# Replacements in a minibinder against a winged helix-turn-helix regulator

The target is a winged helix-turn-helix transcriptional regulator from Chloroflexota.

Target sequence: MDEPDGLRKRGTCCAPDCDERVYQGLDEAAQLFKALAGETRLAIVRQLLEREEMCACEFVACCRVAQPTVSHHLKVLREAGLVRTERRGQWIYYRLARERLVELSRWLP

Starting binder sequence: DERKRRLERAKDRLEKAMAQSFVNYLLLKVKLEKLEEERRKGSGSEEERRRIEEEIRRLKAWAKIYKSVFRILNKRMRIVEKLLKQ

The predicted pose of the binder on its target:
């Protein structure tokens, strides 16, 4: 008995050729959507879209969220690359990386 | 030059508008998920269930609108991006 070229034992399906571009950036997009999968973080993002930049204390008033919770959400957004920081003296200002949101939105049909 | 600066300003405006449409869409999807879960539970009065169904319908309509607006803005953005490459 020779060993056939079809060593794959897939009697129920034939895997088509997959375009590698389908998988490019999938992990990064999933992480970005995960960072946006929260009502509070989306509210923070919406505030940054309306106001060019904000410091952490302003989010407490606008989003009705306690300071430690605001700091956590901003950290999540910053680590995902969705917000950028700028130090001005002793204050840290947050700005939205709008191009990242636009790129992510292009994943939607 | 002046043309390039005008295109950069157009890109900035489109970027903001696209991001706004996208975030509004995501917020509606979060609200929809919560309402659809509540509908699945089926608890509450008949009037409350009717209000939930109406709200789901309303939010789905708005989600389609934001998605349509995004598609129009995205077409314009691709044109601006192409012109900036030249």
């Amino acid at each position: 008995m020779d060993e056939p070229d079809g060593l794959r034992k897939r009697g129920t399906c034939c895997a088509p050729d997959c375009d590698e571009r389908v998988y490019q950036g999938l992990d990064e997009a999933a992480q970005l959507f995960k960072a946006l999968a929260g009502e509070t973080r989306l509210a923070i993002v919406r505030q940054l879209l309306e106001r060019e930049e904000m410091c952490a204390c302003e989010f407490v008033a606008c989003c009705r969220v306690a300071q430690p919770t605001v700091s956590h959400h901003l950290k999540v957004l910053r680590e995902a690359g969705l917000v950028r920081t700028e130090r001005r003296g002793q204050w840290i200002y947050y700005r939205l990386a709008r191009e990242r949101l636009v790129e992510l939105s292009r994943w939607l049909p | 030059d002046e043309r390039k600066r005008r295109l950069e300003r157009a890109k900035d405006r489109l970027e903001k508008a696209m991001a706004q449409s996208f975030v509004n869409y995501l917020l509606l999807k979060v609200k929809l998920e919560k309402l659809e879960e509540e509908r699945r539970k089926g608890s509450g009065s008949e009037e409350e269930r009717r209000r939930i169904e109406e709200e789901i319908r309303r939010l789905k309509a708005w989600a389609k609108i934001y998605k349509s607006v995004f598609r129009i803005l995205n077409k314009r953005m691709r044109i601006v991006e192409k012109l900036l490459k030249q």

All structures here are predicted, and every binding outcome is computed from them rather than measured.

## V23M

Consider V23M in the binder's first helix. Relative to the starting design, our initial baseline, predicted affinity falls sharply. V23 rests against the target's R46 and L49, whereas the mutant cannot be placed on the target with confidence. Methionine may be too long for a space that suits compact valine, though without a reliable structure this is only a guess. V23 stays.

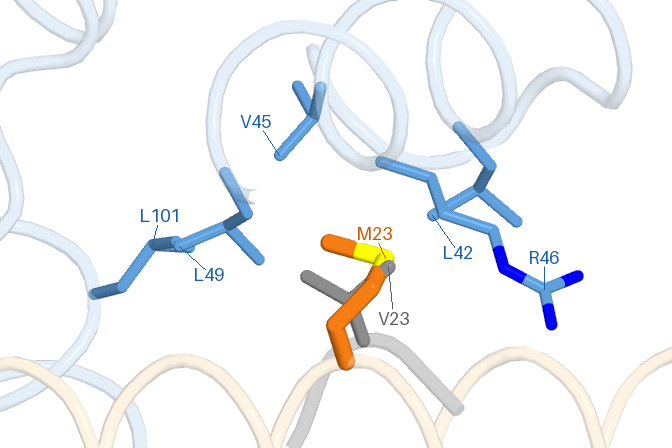
V23M, with the old side chain in gray, the new one in orange, and target residues L42, V45, R46, L49 and L101 in blue. Only one of the repeated predictions is pictured each time, with dashes for its possible hydrogen bonds; the text counts only contacts that most of the models share.

## D12K and V30Y

In predicted binding, the mutant carrying D12K and V30Y, both in the first helix, is impaired. Binder D12 forms a salt bridge with target R98, which lysine only grazes, and binder E15 also loses its packing and salt bridge with that arginine. V30 scarcely reaches target L42, while the larger tyrosine lies against target E39. The charge reversal is a plausible cause, but this pair cannot separate the two effects. Neither replacement is kept.

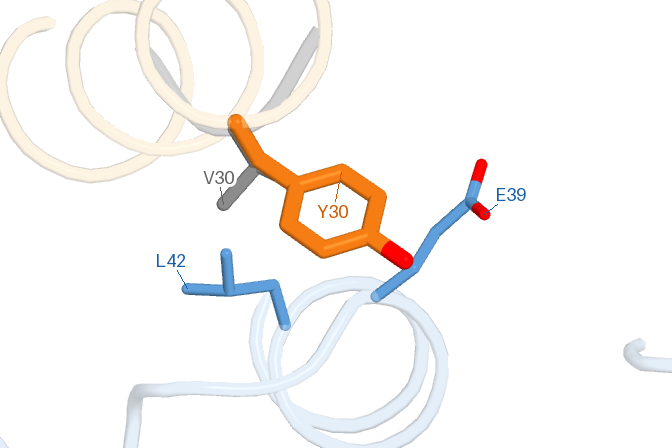
V30Y beside target residues E39 and L42.

## D12R

Relative to the baseline, D12R makes the design a poorer predicted binder. The salt bridge to target R98 again gives way to a glancing contact, and binder E15 again lets go of R98, this time with position 30 untouched. Lysine and arginine produce the same pattern, suggesting that a positive charge here repels R98 from the binder's acidic patch. D12 is retained.

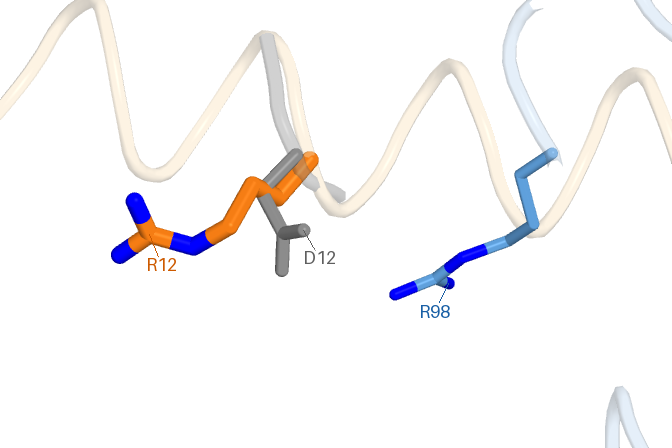
D12R beside target residue R98.

## N74D

The N74D mutant is predicted to bind more tightly than the baseline. On the binder's second helix, N74 forms a hydrogen bond with target R106. Aspartate packs against that arginine and makes a salt bridge, while binder F70 gains contact with target L108. Because the two side chains are nearly the same shape, the benefit probably comes from adding a complementary charge where the reach already fits. N74D joins the baseline.

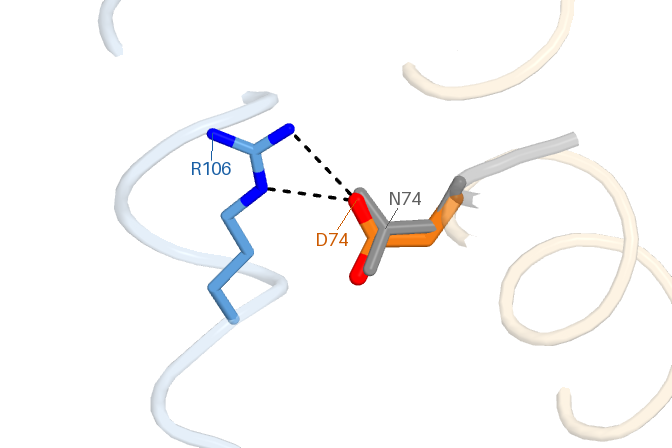
N74D beside target residue R106.

## L27M and G44V

Consider L27M together with G44V. Computed affinity rises above the baseline. In the first helix, M27 lies against target L42 and R46, just as leucine does. Binder position 44, in a loop, has no lasting contact with the target as either glycine or valine. Elsewhere, binder V23 stops packing against target R46. These contacts do not explain the gain, and neither replacement can take the credit alone. Both are carried forward.

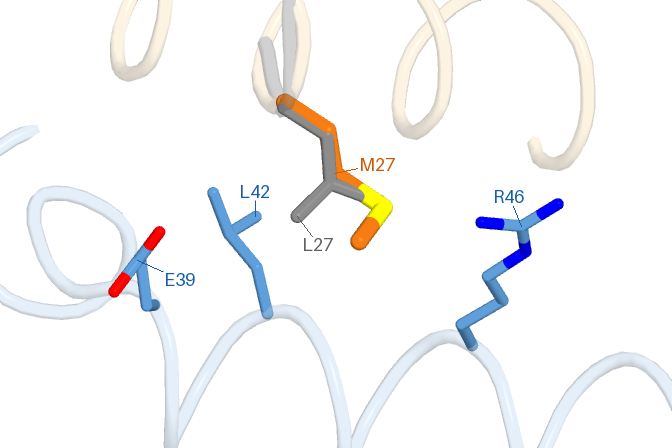
L27M among target residues E39, L42 and R46.

## K34Y

Binding of the K34Y mutant is predicted to be severely impaired. K34, on the binder's first helix, makes a salt bridge with target E39, but tyrosine finds no stable partner. An uncharged ring cannot reproduce the attraction between lysine and glutamate, and the size of the drop suggests that this pairing is an important anchor. The baseline keeps K34.

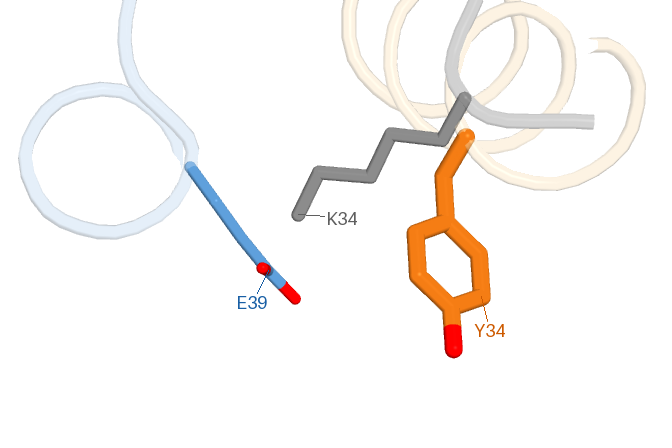
K34Y beside target residue E39.

## D74E

Compared with the baseline, D74E yields a far poorer binder in the predictions. Aspartate's packing and salt bridge with target R106 dwindle to a marginal touch. Binder R78 also loses contact with R106, and binder F70 with target L108. Glutamate has the same charge but is one methylene longer, so the likely problem is where its carboxylate ends up. Matching charges still need a suitable geometry, and D74 stays.

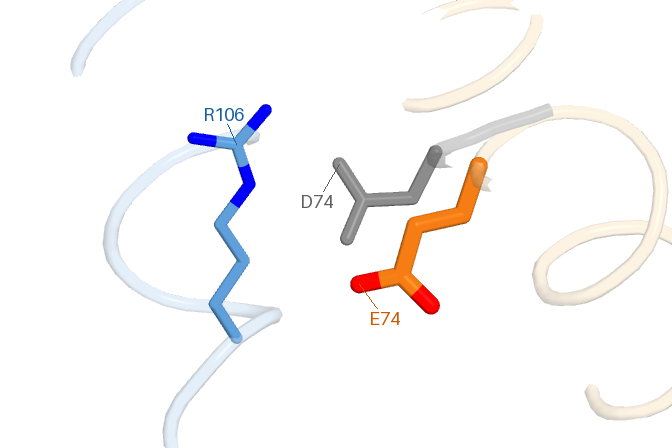
D74E beside target residue R106.

## E2G

The E2G mutant is expected to bind about as tightly as the baseline. Position 2 sits at the very start of the binder's first helix, and neither residue engages the target consistently. Glycine usually destabilizes a helix, but it may cost little at an end that tends to fray anyway. The replacement is not adopted.

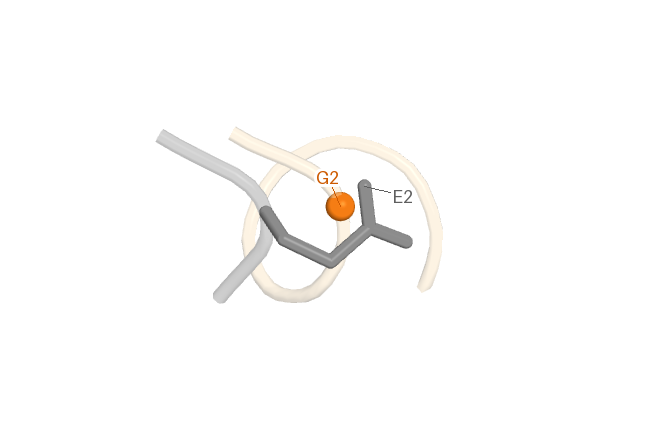
E2G, with no target residue close enough to be drawn.

## R71S

Consider R71S in the second helix. Predicted affinity is lower than the baseline's. Binder R71 donates a hydrogen bond to the backbone of target P109, whereas serine makes no persistent contact. Serine can also donate hydrogen bonds, but it is probably too short to span this gap. Binder V23 regains its packing against target R46, evidently without making up the loss. R71 remains.

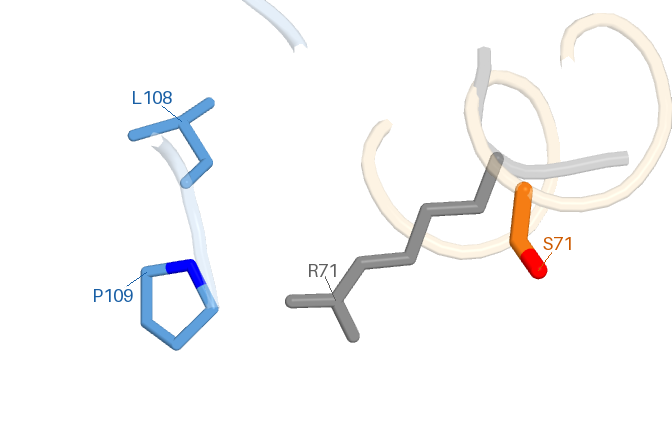
R71S near target residues L108 and P109.

## Y25W

In modelled binding, the Y25W mutant is essentially unchanged. Tyrosine and tryptophan both lean on target L108 from the binder's first helix. The larger ring picks up no new partner, which suggests that tyrosine already covers the useful nonpolar surface within reach. The baseline keeps Y25.

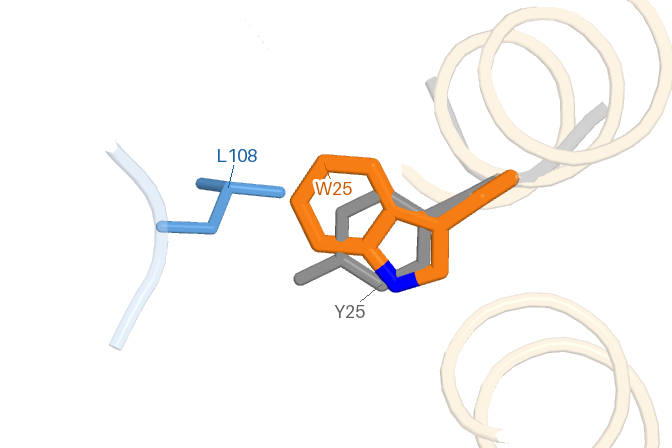
Y25W beside target residue L108.

## K16R

Relative to the baseline, K16R gives a roughly equivalent predicted binder. In the first helix, K16 lies alongside target R98. Arginine instead forms a hydrogen bond to the backbone of target L49 and a salt bridge with target E52, but also brings its positive charge close to R98. The attractions and the repulsion may cancel, a reminder that new contacts need not add up to a gain. K16 stays.

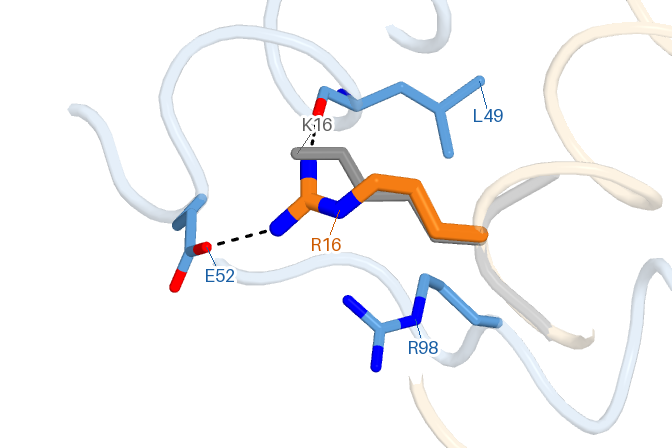
K16R among target residues L49, E52 and R98.

## F22L

The F22L mutant is computed to bind less tightly than the baseline. From the first helix, binder F22 nestles among target F33, L101, L104, S105 and L108. Leucine keeps most of these neighbors but no longer reaches F33, and binder R78 loses its packing against target R106. This largely hydrophobic site seems to reward the reach of phenylalanine, and perhaps its ring-to-ring contact. F22 is retained.

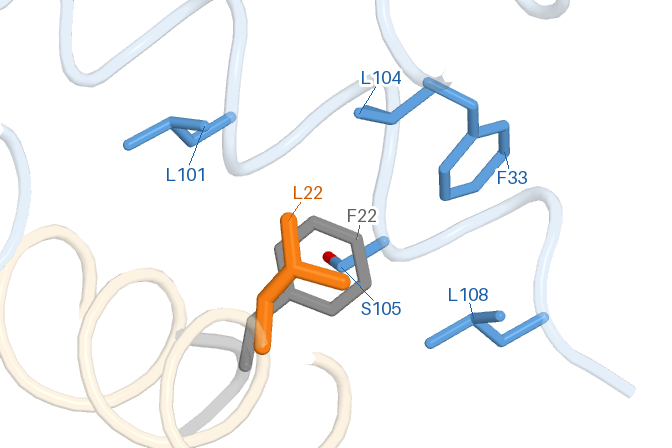
F22L among target residues F33, L101, L104, S105 and L108.

## E15M

Consider E15M, also in the first helix. Expected affinity drops below the baseline. Binder E15 packs against target R98 and E99, forming a salt bridge with the former while sitting near the like charge of the latter. Methionine preserves the packing and removes both charge interactions. The attraction to R98 therefore appears to be worth more than relief from E99, and E15 stays.

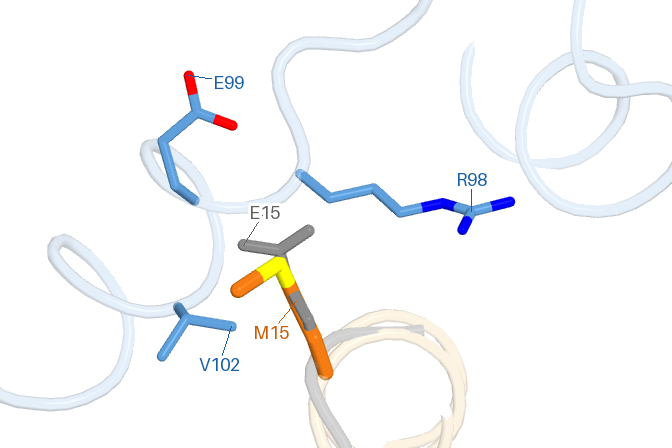
E15M near target residues R98, E99 and V102.

## A19L

Predicted binding improves with A19L. In the binder's first helix, alanine touches target L49 and L101, and leucine extends this to R98 and V102. Elsewhere, binder V30 gains contact with target A37, binder E15 is no longer close to the charge of target E99, and binder F22 gives up contact with target L101. Leucine probably fills space that a methyl group leaves empty, burying more nonpolar surface. A19L enters the baseline alongside L27M, G44V and N74D.

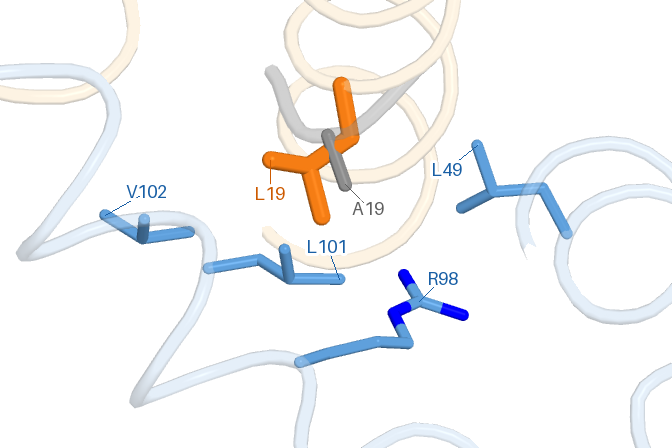
A19L among target residues L49, R98, L101 and V102.

## Q20V and K67V

Against this baseline, Q20V and K67V together make a poorer predicted binder. Q20, in the first helix, now forms a hydrogen bond with target E50, while valine there merely brushes target L49. K67, in the second helix, bonds to the backbone of target P109, while valine there has no regular partner. Short nonpolar side chains cannot supply these hydrogen bonds, and either loss or both could be responsible. Neither replacement is kept.

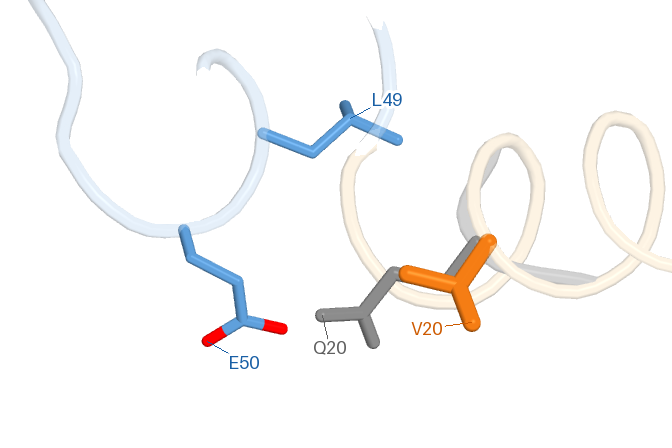
Q20V near target residues L49 and E50.

## K67P and M77Q

The mutant with K67P and M77Q, both in the second helix, is predicted to bind less tightly than the baseline. Proline loses lysine's hydrogen bond to target P109 and only skims that residue. Binder M77 lightly touches target V102 and R106, and glutamine retains just the faint R106 contact. Binder E81 also loses its salt bridge with R106. Proline may distort the helix, but its effect cannot be separated from glutamine's. Both replacements are dropped.

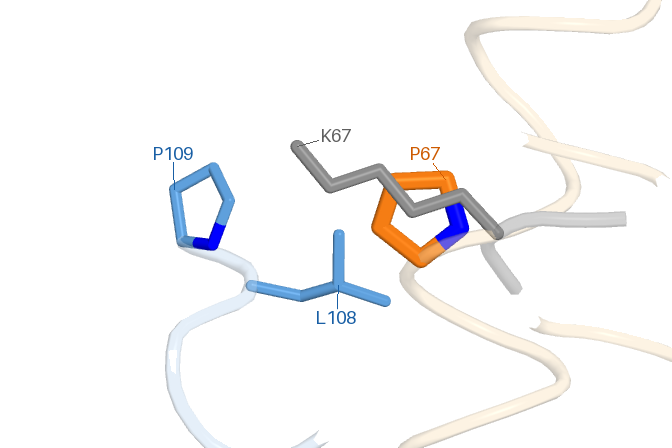
K67P near target residues L108 and P109.

## S21T

Consider S21T in the first helix. Modelled affinity is lower than the baseline's. Neither serine nor threonine keeps in contact with the target, so direct interactions offer no explanation. However, binder V30 comes away from target A37, and binder F70 from target L108. The branched threonine may shift how the binder's helices sit, although that is speculative. S21 stays.

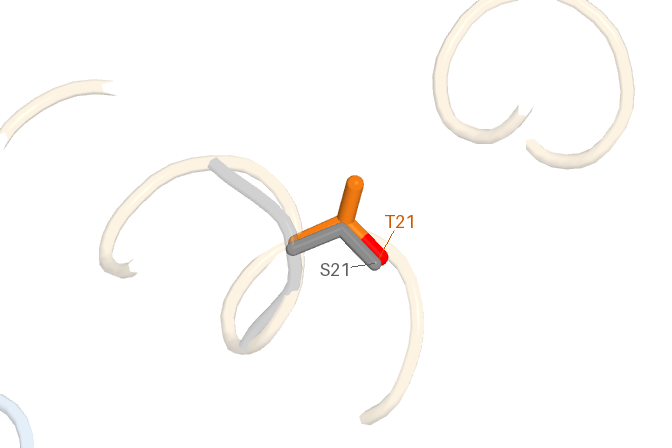
S21T, with no target residue near enough to be shown.

## The final design

The best design overall carries A19L, L27M, G44V and N74D. It is predicted to bind far better than the starting design, and its interface is modelled with confidence.

Final binder sequence: DERKRRLERAKDRLEKAMLQSFVNYLMLKVKLEKLEEERRKGSVSEEERRRIEEEIRRLKAWAKIYKSVFRILDKRMRIVEKLLKQ

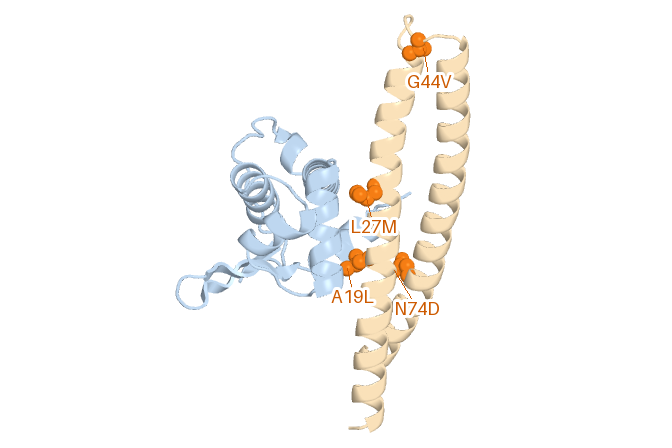
The whole final complex, with the target in pale blue, the binder in pale orange, and side chains that differ from the start as orange spheres.

## What this target wants from a binder

The predictions favor a nonpolar face on the first helix, with each side chain sized to its site. Leucine does better than alanine at binder position 19, against target L49, L101 and V102. Phenylalanine does better than leucine at 22, where it reaches target F33, and valine does far better than methionine at 23. Either tyrosine or tryptophan serves at 25. Binder L26 and M27 continue this face over target L42, although M27 is supported only in combination with V44.

Around that face, the predictions favor complementary charges: binder D12 and E15 for target R98, binder K34 for target E39, and binder D74 for target R106, which binder E81 also engages. Long hydrogen-bond donors suit the backbone of target P109, with direct evidence for binder R71. The support for binder K67 there, and for binder Q20 at target E50, comes only from paired replacements.

The changes to avoid, on these predictions, are a positive charge at binder position 12, removal of the charge at 15 or 34, a shorter side chain at 22 or 71, and a longer one at 23 or 74. Even conservative replacements deserve care, since glutamate at 74 and threonine at 21 both weaken predicted binding.